Nanobody design against Cas2

The target is the CRISPR-associated protein Cas2, or possibly one domain of it. The site is a patch of helical surface and its neighbouring loops, with a mixture of hydrophobic, polar and charged side chains.

Target sequence: MANNLFVTYDLIKTKNYPAVYEAIKSLGVAVKVTESNWYVNSHYNSEQAAQIVHKVMDSDDKLIVVDATNNYAYWYNISPETSKYMQSVWYK

Starting nanobody (VHH): EVQLVESGGGLVQAGGSLGLSCSASGLISRILGMGWYRQAPGKQREFVARIFRDGTTIYADTVKGRFTISRDNAKNTVYLQMNSLKPEDTAVYYCSSLSKRTGPYWGQGTLVTVSS

Folding the sequences together gives this model.
Amino acid sequence: MANNLFVTYDLIKTKNYPAVYEAIKSLGVAVKVTESNWYVNSHYNSEQAAQIVHKVMDSDDKLIVVDATNNYAYWYNISPETSKYMQSVWYK
Amino acid sequence: EVQLVESGGGLVQAGGSLGLSCSASGLISRILGMGWYRQAPGKQREFVARIFRDGTTIYADTVKGRFTISRDNAKNTVYLQMNSLKPEDTAVYYCSSLSKRTGPYWGQGTLVTVSS
Repeated sequence: MANNLFVTYDLIKTKNYPAVYEAIKSLGVAVKVTESNWYVNSHYNSEQAAQIVHKVMDSDDKLIVVDATNNYAYWYNISPETSKYMQSVWYK
Repeated sequence: EVQLVESGGGLVQAGGSLGLSCSASGLISRILGMGWYRQAPGKQREFVARIFRDGTTIYADTVKGRFTISRDNAKNTVYLQMNSLKPEDTAVYYCSSLSKRTGPYWGQGTLVTVSS
């Protein structure tokens, strides 16, 4: 029913992202796991969750959302090399 | 820098409806989304609904299908139409705004009581 999401972002050190934190919390029951990683028990899938969080991020911020329940991921602003590698092996 | 003023709270019977509104003023050009949270006695504040600048809406699972968020951009006002109200919807409802680079802003809260 609900998905186990991990939301990981890379924010510039001097930026304050309270909007990002509130967007993550709006996805469901959320806890901060590390400085840049949250667990969320959510009714959204990885694509929906990533799209929601991305609306409040800057264009240079990086985001990946992993749906550990369904083995999906969705990401923004990951280098073309890394993105291509992940895409090539994720669904093998 | 953003001021939010809620209105519309009150006492309502279970199964009834109530509309809340929230007017925004100040530096509204930086708002990325506006929404509602609620806090029941002895519980943590929880997300209810949000409408983003592009018109996209999201809802907490507990209110989906019963509550509708909308906005009037000319008045910088968001609305929460609450239908099929239940006693567990009793809470102080807070308007919130999400702004890039500054903290979220909150209204003073408006009490909604749903009697059985």

All structures and binding outcomes here come from computation, and none is measured. Residues are numbered sequentially along each chain, not by an antibody scheme. Every mutation is in the nanobody, and residues of Cas2 are marked as the target's. Each variant is built on and compared with the incumbent, the best design so far.

In the starting model, CDR1 residue L32 rests on target V56. In CDR2, F52, D54, T56 and I58 cover target Y44, I52 and K55, while R50 hydrogen-bonds to target S26. Framework residues Y37 and F47 meet target E22 and S26, respectively, and CDR3 reaches target P18, A19, E22 and D58.

Variant 1. L32P in CDR1 with R101N in CDR3 is predicted to impair binding severely. In the incumbent, L32 lies against target V56 and R101 forms a salt bridge with target D58. The variant has no reliable docked model. Proline restricts the backbone and asparagine has no positive charge, so either mutation could be responsible.

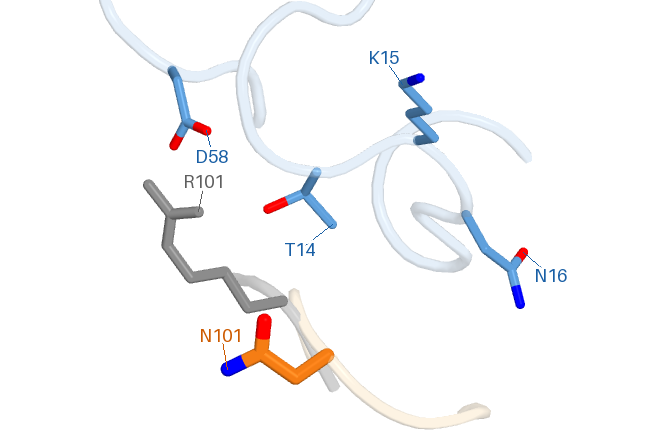
R101N near target T14, K15, N16 and D58, with the old side chain in gray, the new one in orange and target residues in blue. Throughout, dashed lines are the polar contacts of just the one model drawn; some don't hold up in repeat predictions, and the text doesn't count them.

Variant 2. F52V in CDR2 is expected to reduce affinity sharply. The phenylalanine ring lies against target I52 and K55, and with valine the complex cannot be modelled with confidence. Lysine has a long hydrocarbon stem, so this pair offers a nonpolar surface that valine is probably too short to cover.

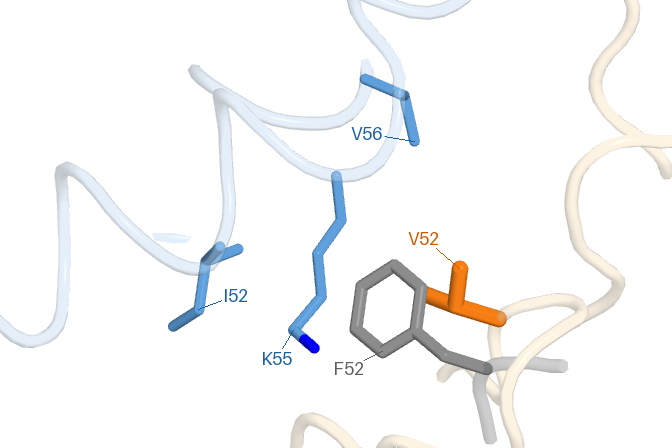
F52V with target I52, K55 and V56.

Variant 3. Y59R in CDR2 leaves predicted binding essentially unchanged, and the incumbent stays. Tyrosine and arginine alike only graze target H43 and Y44, which may explain why a new charge makes so little difference. Elsewhere, L98 loses its contact with target A19.

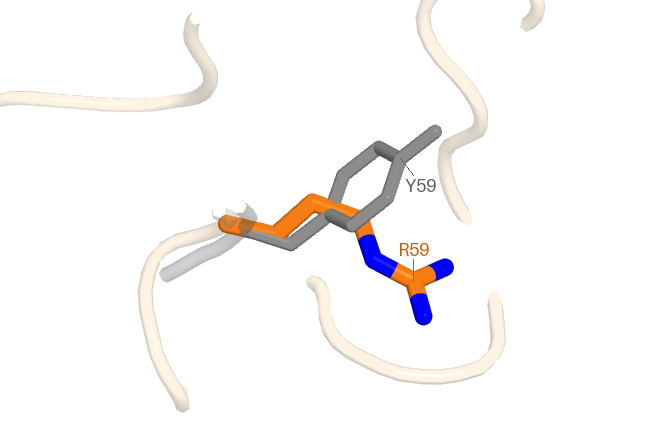
Y59R, with no target residue near enough to be drawn.

Variant 4. With P104Y in CDR3, the variant is predicted to impair binding. P104 sits against target P18 and E22, whereas the tyrosine variant cannot be placed reliably. The large ring may crowd a spot that suits a compact side chain.

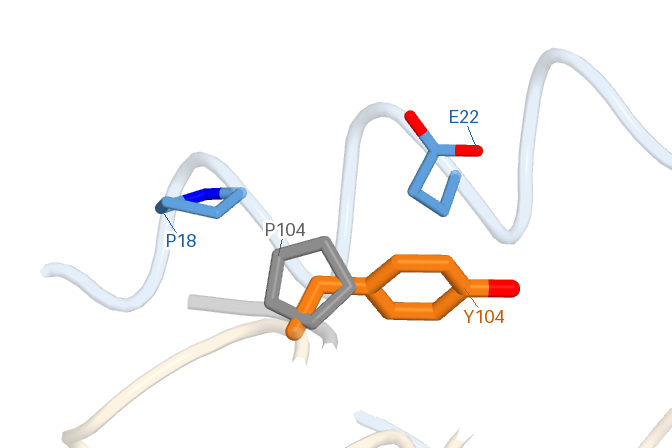
P104Y with target P18 and E22.

Variant 5. T56V in CDR2 is expected to have little effect on affinity and is not kept. Valine has nearly the shape of threonine and leans on target K55 in the same way, suggesting that the hydroxyl is dispensable here. P104 also slips away from target E22.

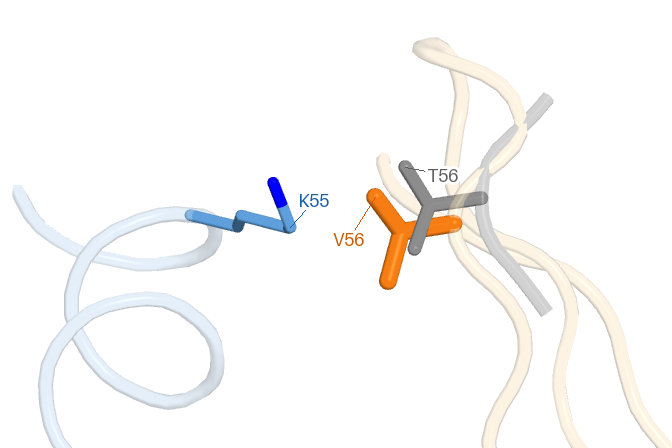
T56V with target K55.

Variant 6. I58V in CDR2 is expected to enhance affinity and becomes the incumbent. Valine keeps the contacts with target Y44 and I52 and adds target S26. The Y59 backbone now hydrogen-bonds to target H43 and Y44, and framework K64 meets target H43, while the R50 bond to target S26 and the P104 contact with target E22 are lost. Removing a methyl group may let this edge of the nanobody settle closer.

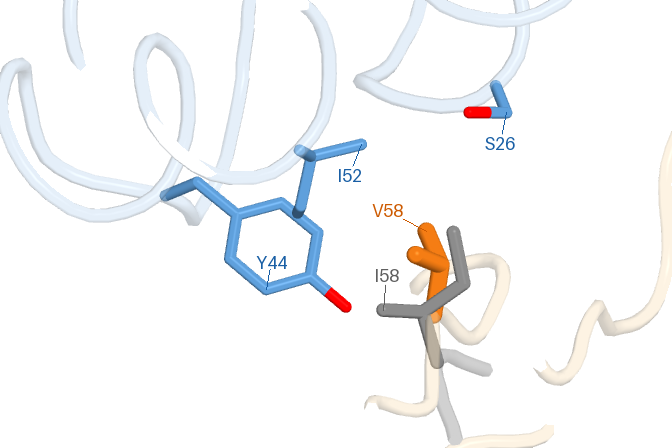
I58V with target S26, Y44 and I52.

Variant 7. Together, Y59V in CDR2 and T102D and P104V in CDR3 are predicted to improve binding, and all three are carried forward. V59 keeps the hydrogen bonds to target H43 and Y44, which use the backbone and need no tyrosine ring. D102, like the threonine before it, only skims target P18. V104 rests on target E22, which proline had been just brushing. That contact may help, but no single mutation can be credited.

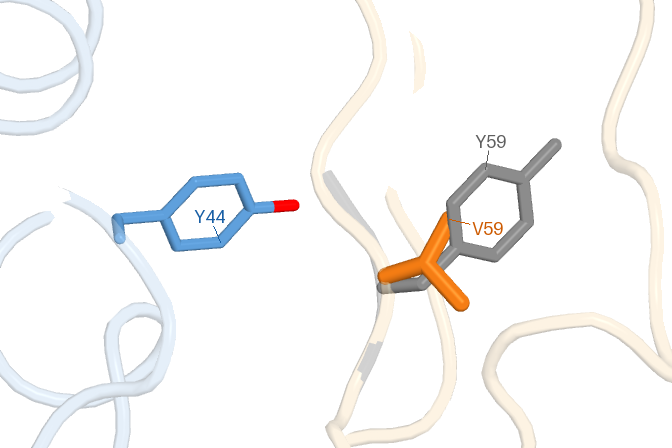
Y59V with target Y44.

Variant 8. V58I, which restores the original CDR2 residue, is expected to reduce affinity, so valine stays. Isoleucine retains target S26, Y44 and I52 and also reaches target L27. R50 regains its bond to target S26, and the S99 and G103 backbones bond to target N16. However, the V59 backbone bonds and the K64 contact at target H43 and Y44 disappear. This mirrors variant 6 and suggests that the smaller residue fits better, even though the larger touches more.

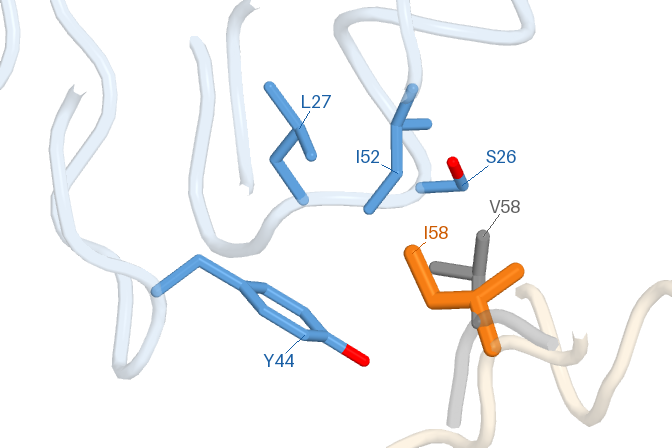
V58I with target S26, L27, Y44 and I52.

Variant 9. The pair D54S in CDR2 and R101Y in CDR3 is predicted to impair binding. Serine gives up the salt bridge from D54 to target K55 and scarcely reaches the lysine. Y101 lies on target T14, whereas R101 was only near target P18. Framework D61 gains a hydrogen bond to target H43, and S99 and G103 bond to target N16, but the V59 and K64 contacts go. The lost charge pair is a plausible cause, though it is not tested alone.

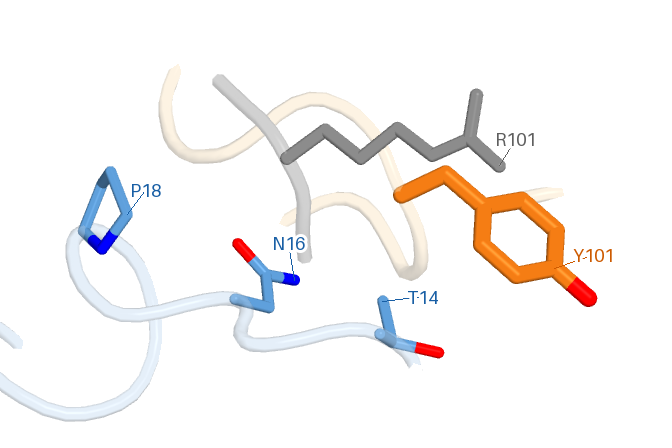
R101Y with target T14, N16 and P18.

Variant 10. A large drop in affinity is expected from F52I in CDR2. Phenylalanine spans target I52, K55 and V56 in the incumbent, but isoleucine holds only the lysine. T56 also leaves target K55 and V59 loses its backbone bonds. New contacts from R50, D54 and D61, to target E22, K55 and H43 respectively, do not compensate. As with valine, hydrophobicity seems insufficient without the reach and flat face of the ring.

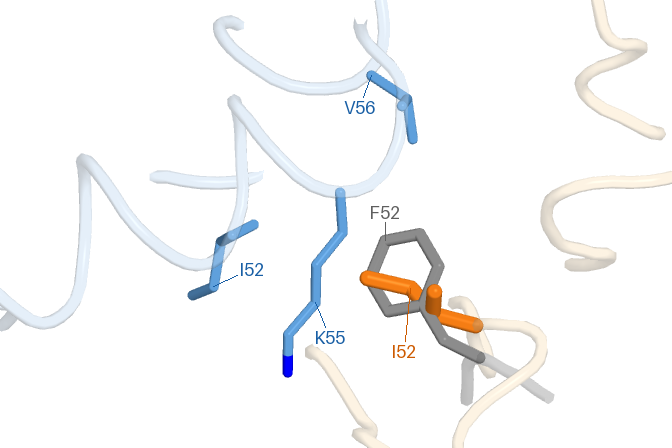
F52I with target I52, K55 and V56.

Variant 11. Combining T56I and V59Y in CDR2 with K100T in CDR3 is predicted to impair binding. Isoleucine still touches target K55 but cannot make the hydrogen bond that T56 has in this incumbent. Y59 merely grazes target Y44, without the backbone bonds of V59. K100 had a salt bridge to target D58 and a backbone bond to target A19, while T100 just brushes target N16. Smaller rearrangements occur at target N16, E22 and H43. Polar contacts are lost at every mutated position, so the cause cannot be narrowed to one.

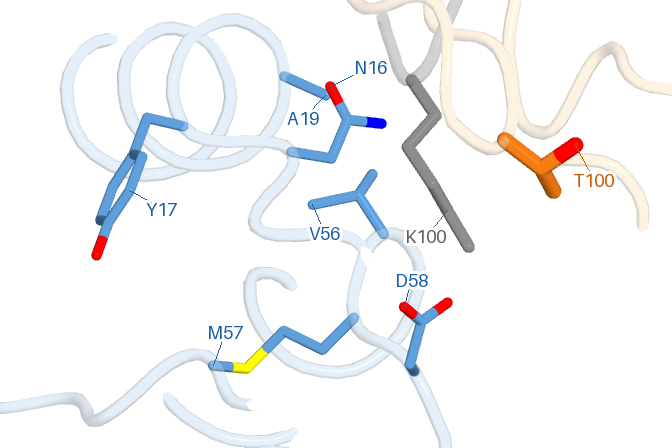
K100T with target N16, Y17, A19, V56, M57 and D58.

Variant 12. For L98V in CDR3, expected affinity is about the same, and leucine is retained. Leucine contacts target A19 and E22, and valine contacts target A19 and V56. The S99 and G103 backbones bond to target N16 and V104 meets target P18, while the K100 salt bridge and the V59 and K64 contacts with target H43 are lost. Gains and losses appear to balance, with either aliphatic residue able to cover the alanine.

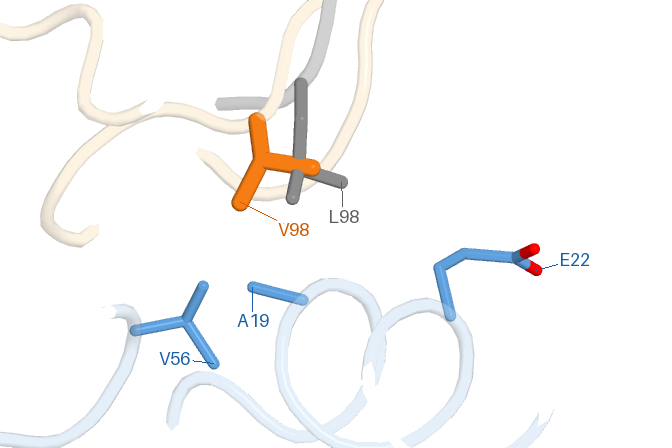
L98V with target A19, E22 and V56.

Variant 13. L32F in CDR1 plus R50M in CDR2 is expected to reduce affinity greatly. L32 had been resting on target V56, with R50 at the margin of target E22, A23 and S26. No dependable model of the new complex emerges. Phenylalanine may be too bulky beside the valine, or removing a positive charge near the glutamate may matter, and this variant cannot separate the two.

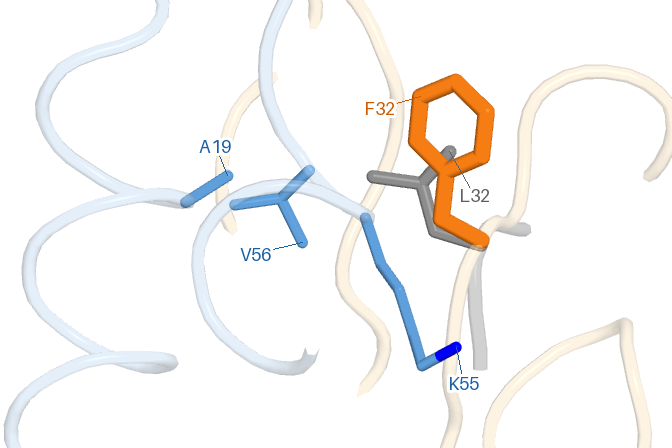
L32F with target A19, K55 and V56.

Variant 14. T57L in CDR2 and S99V in CDR3 are jointly predicted to improve binding, giving a new incumbent. Position 57 has only glancing contact with target Y44 before and after. S99 was on the fringe of target A19, whereas V99 bonds through its backbone to target N16, as does G103. Y37 gains packing against target E22, and a D61 hydrogen bond to target H43 replaces the V59 and K64 contacts. Valine may steady the loop, but similar bonds to target N16 appear in less favorable variants, so the contacts do not fully explain the gain.

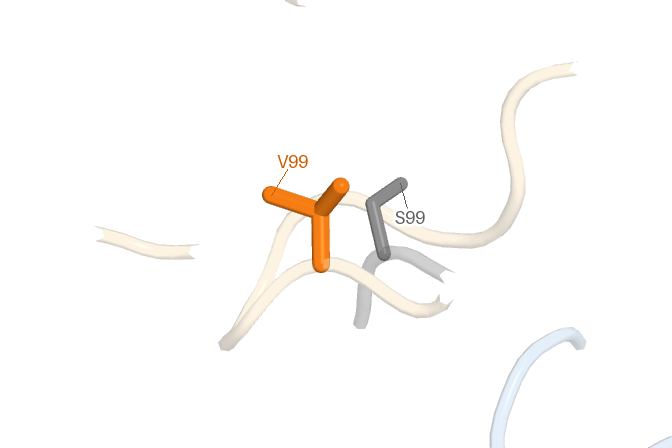
S99V, with no target residue within drawing range.

Variant 15. Three CDR2 mutations, R50V, F52W and V59W, are predicted to impair binding drastically. In the incumbent, F52 covers target I52 and K55, R50 skirts target E22, A23 and S26, and V59 hardly meets target Y44. The variant finds no convincing placement. Tryptophan may overfill the space at position 52, although the other mutations could equally be at fault.

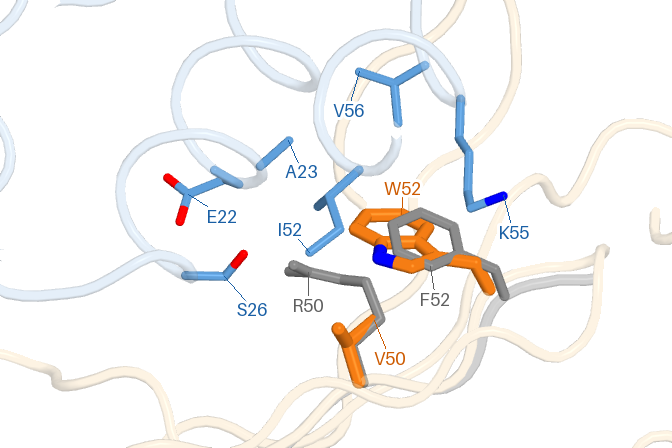
F52W and R50V laid onto the earlier design's pose, with target E22, A23, S26, I52, K55 and V56.

Variant 16. Pairing R50A in CDR2 with V104T in CDR3 is expected to reduce affinity steeply. R50 had only light contact with target E22, A23 and S26, and V104 lay on target P18. The new binding mode is too uncertain to read. Threonine would bring a hydroxyl to a nonpolar contact. This is also another large predicted loss involving R50, hinting at an electrostatic or structural role, though that residue is never changed alone.

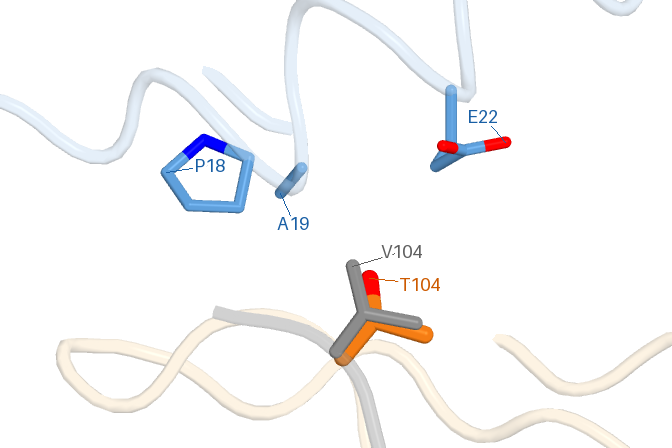
V104T laid onto the earlier design's pose, with target P18, A19 and E22.

Variant 17. T56D in CDR2 with L98N in CDR3 is predicted to impair binding heavily. T56 both hydrogen-bonds to and leans on target K55, while L98 covers target A19 and V56. The variant yields no trustworthy complex. Aspartate could in principle pair with the lysine, but both mutations make a packing side chain more polar. Valine is tolerated at each position, which suggests that nonpolar surface matters at one or both.

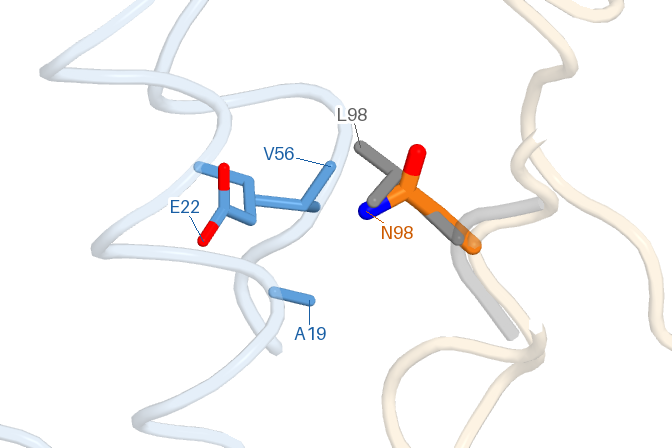
L98N laid onto the earlier design's pose, with target A19, E22 and V56.

Variant 18. F52G in CDR2 is expected to reduce affinity by a wide margin. Glycine removes the whole side chain that covered target I52 and K55, and no reliable pose remains. An uncovered nonpolar patch is the likely reason, in line with the valine and isoleucine results.

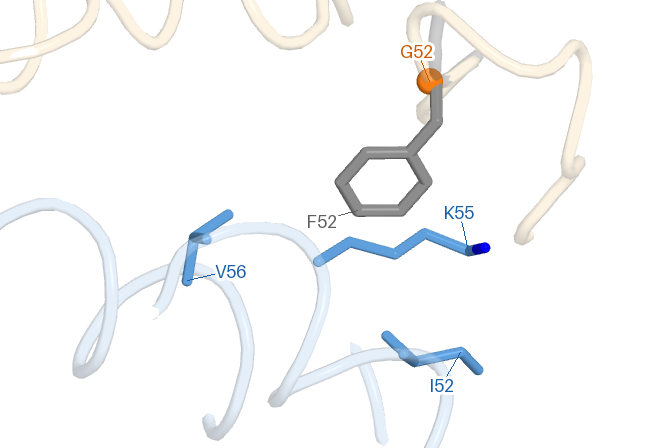
F52G laid onto the earlier design's pose, with target I52, K55 and V56.

The best design overall is variant 14, which carries T57L, I58V, Y59V, S99V, T102D and P104V. Its interface is modelled with confidence, and it is predicted to bind far better than the starting nanobody.

Final nanobody: EVQLVESGGGLVQAGGSLGLSCSASGLISRILGMGWYRQAPGKQREFVARIFRDGTLVVADTVKGRFTISRDNAKNTVYLQMNSLKPEDTAVYYCSSLVKRDGVYWGQGTLVTVSS

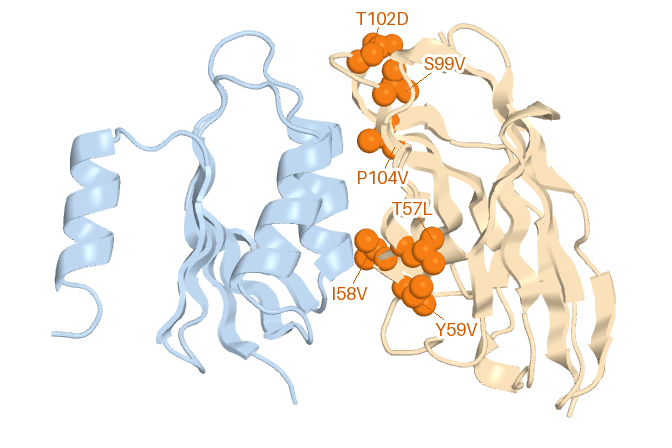
The whole final complex, with the target in pale blue, the nanobody in pale orange and the side chains that differ from the start as orange spheres.

For this target, the predictions most clearly favor phenylalanine at nanobody position 52, against target I52 and K55, and valine over isoleucine at 58, against target S26, Y44 and I52. Both preferences rest on single mutations. Aliphatic side chains suit the nearby nonpolar surface, with L32 on target V56, leucine or valine at 98 over target A19 and V56, and a compact V104 on target P18. Beside target K55, the models favor an acidic D54 and accept threonine or valine at 56.

Around this core, the final model has framework Y37, F47 and D61 meeting target E22, S26 and H43, respectively. R101 rests on target T14, and the V99 and G103 backbones bond to target N16. These outer contacts often shift between variants, so gaining one is a poor guide to predicted affinity.

The predictions argue against a smaller side chain at 52, extra bulk at 58 and tyrosine at 104. With less certainty, because the mutations come in groups, they also discourage replacing L32 or R50, removing the charge at 54, and putting polar residues at 98 or 104.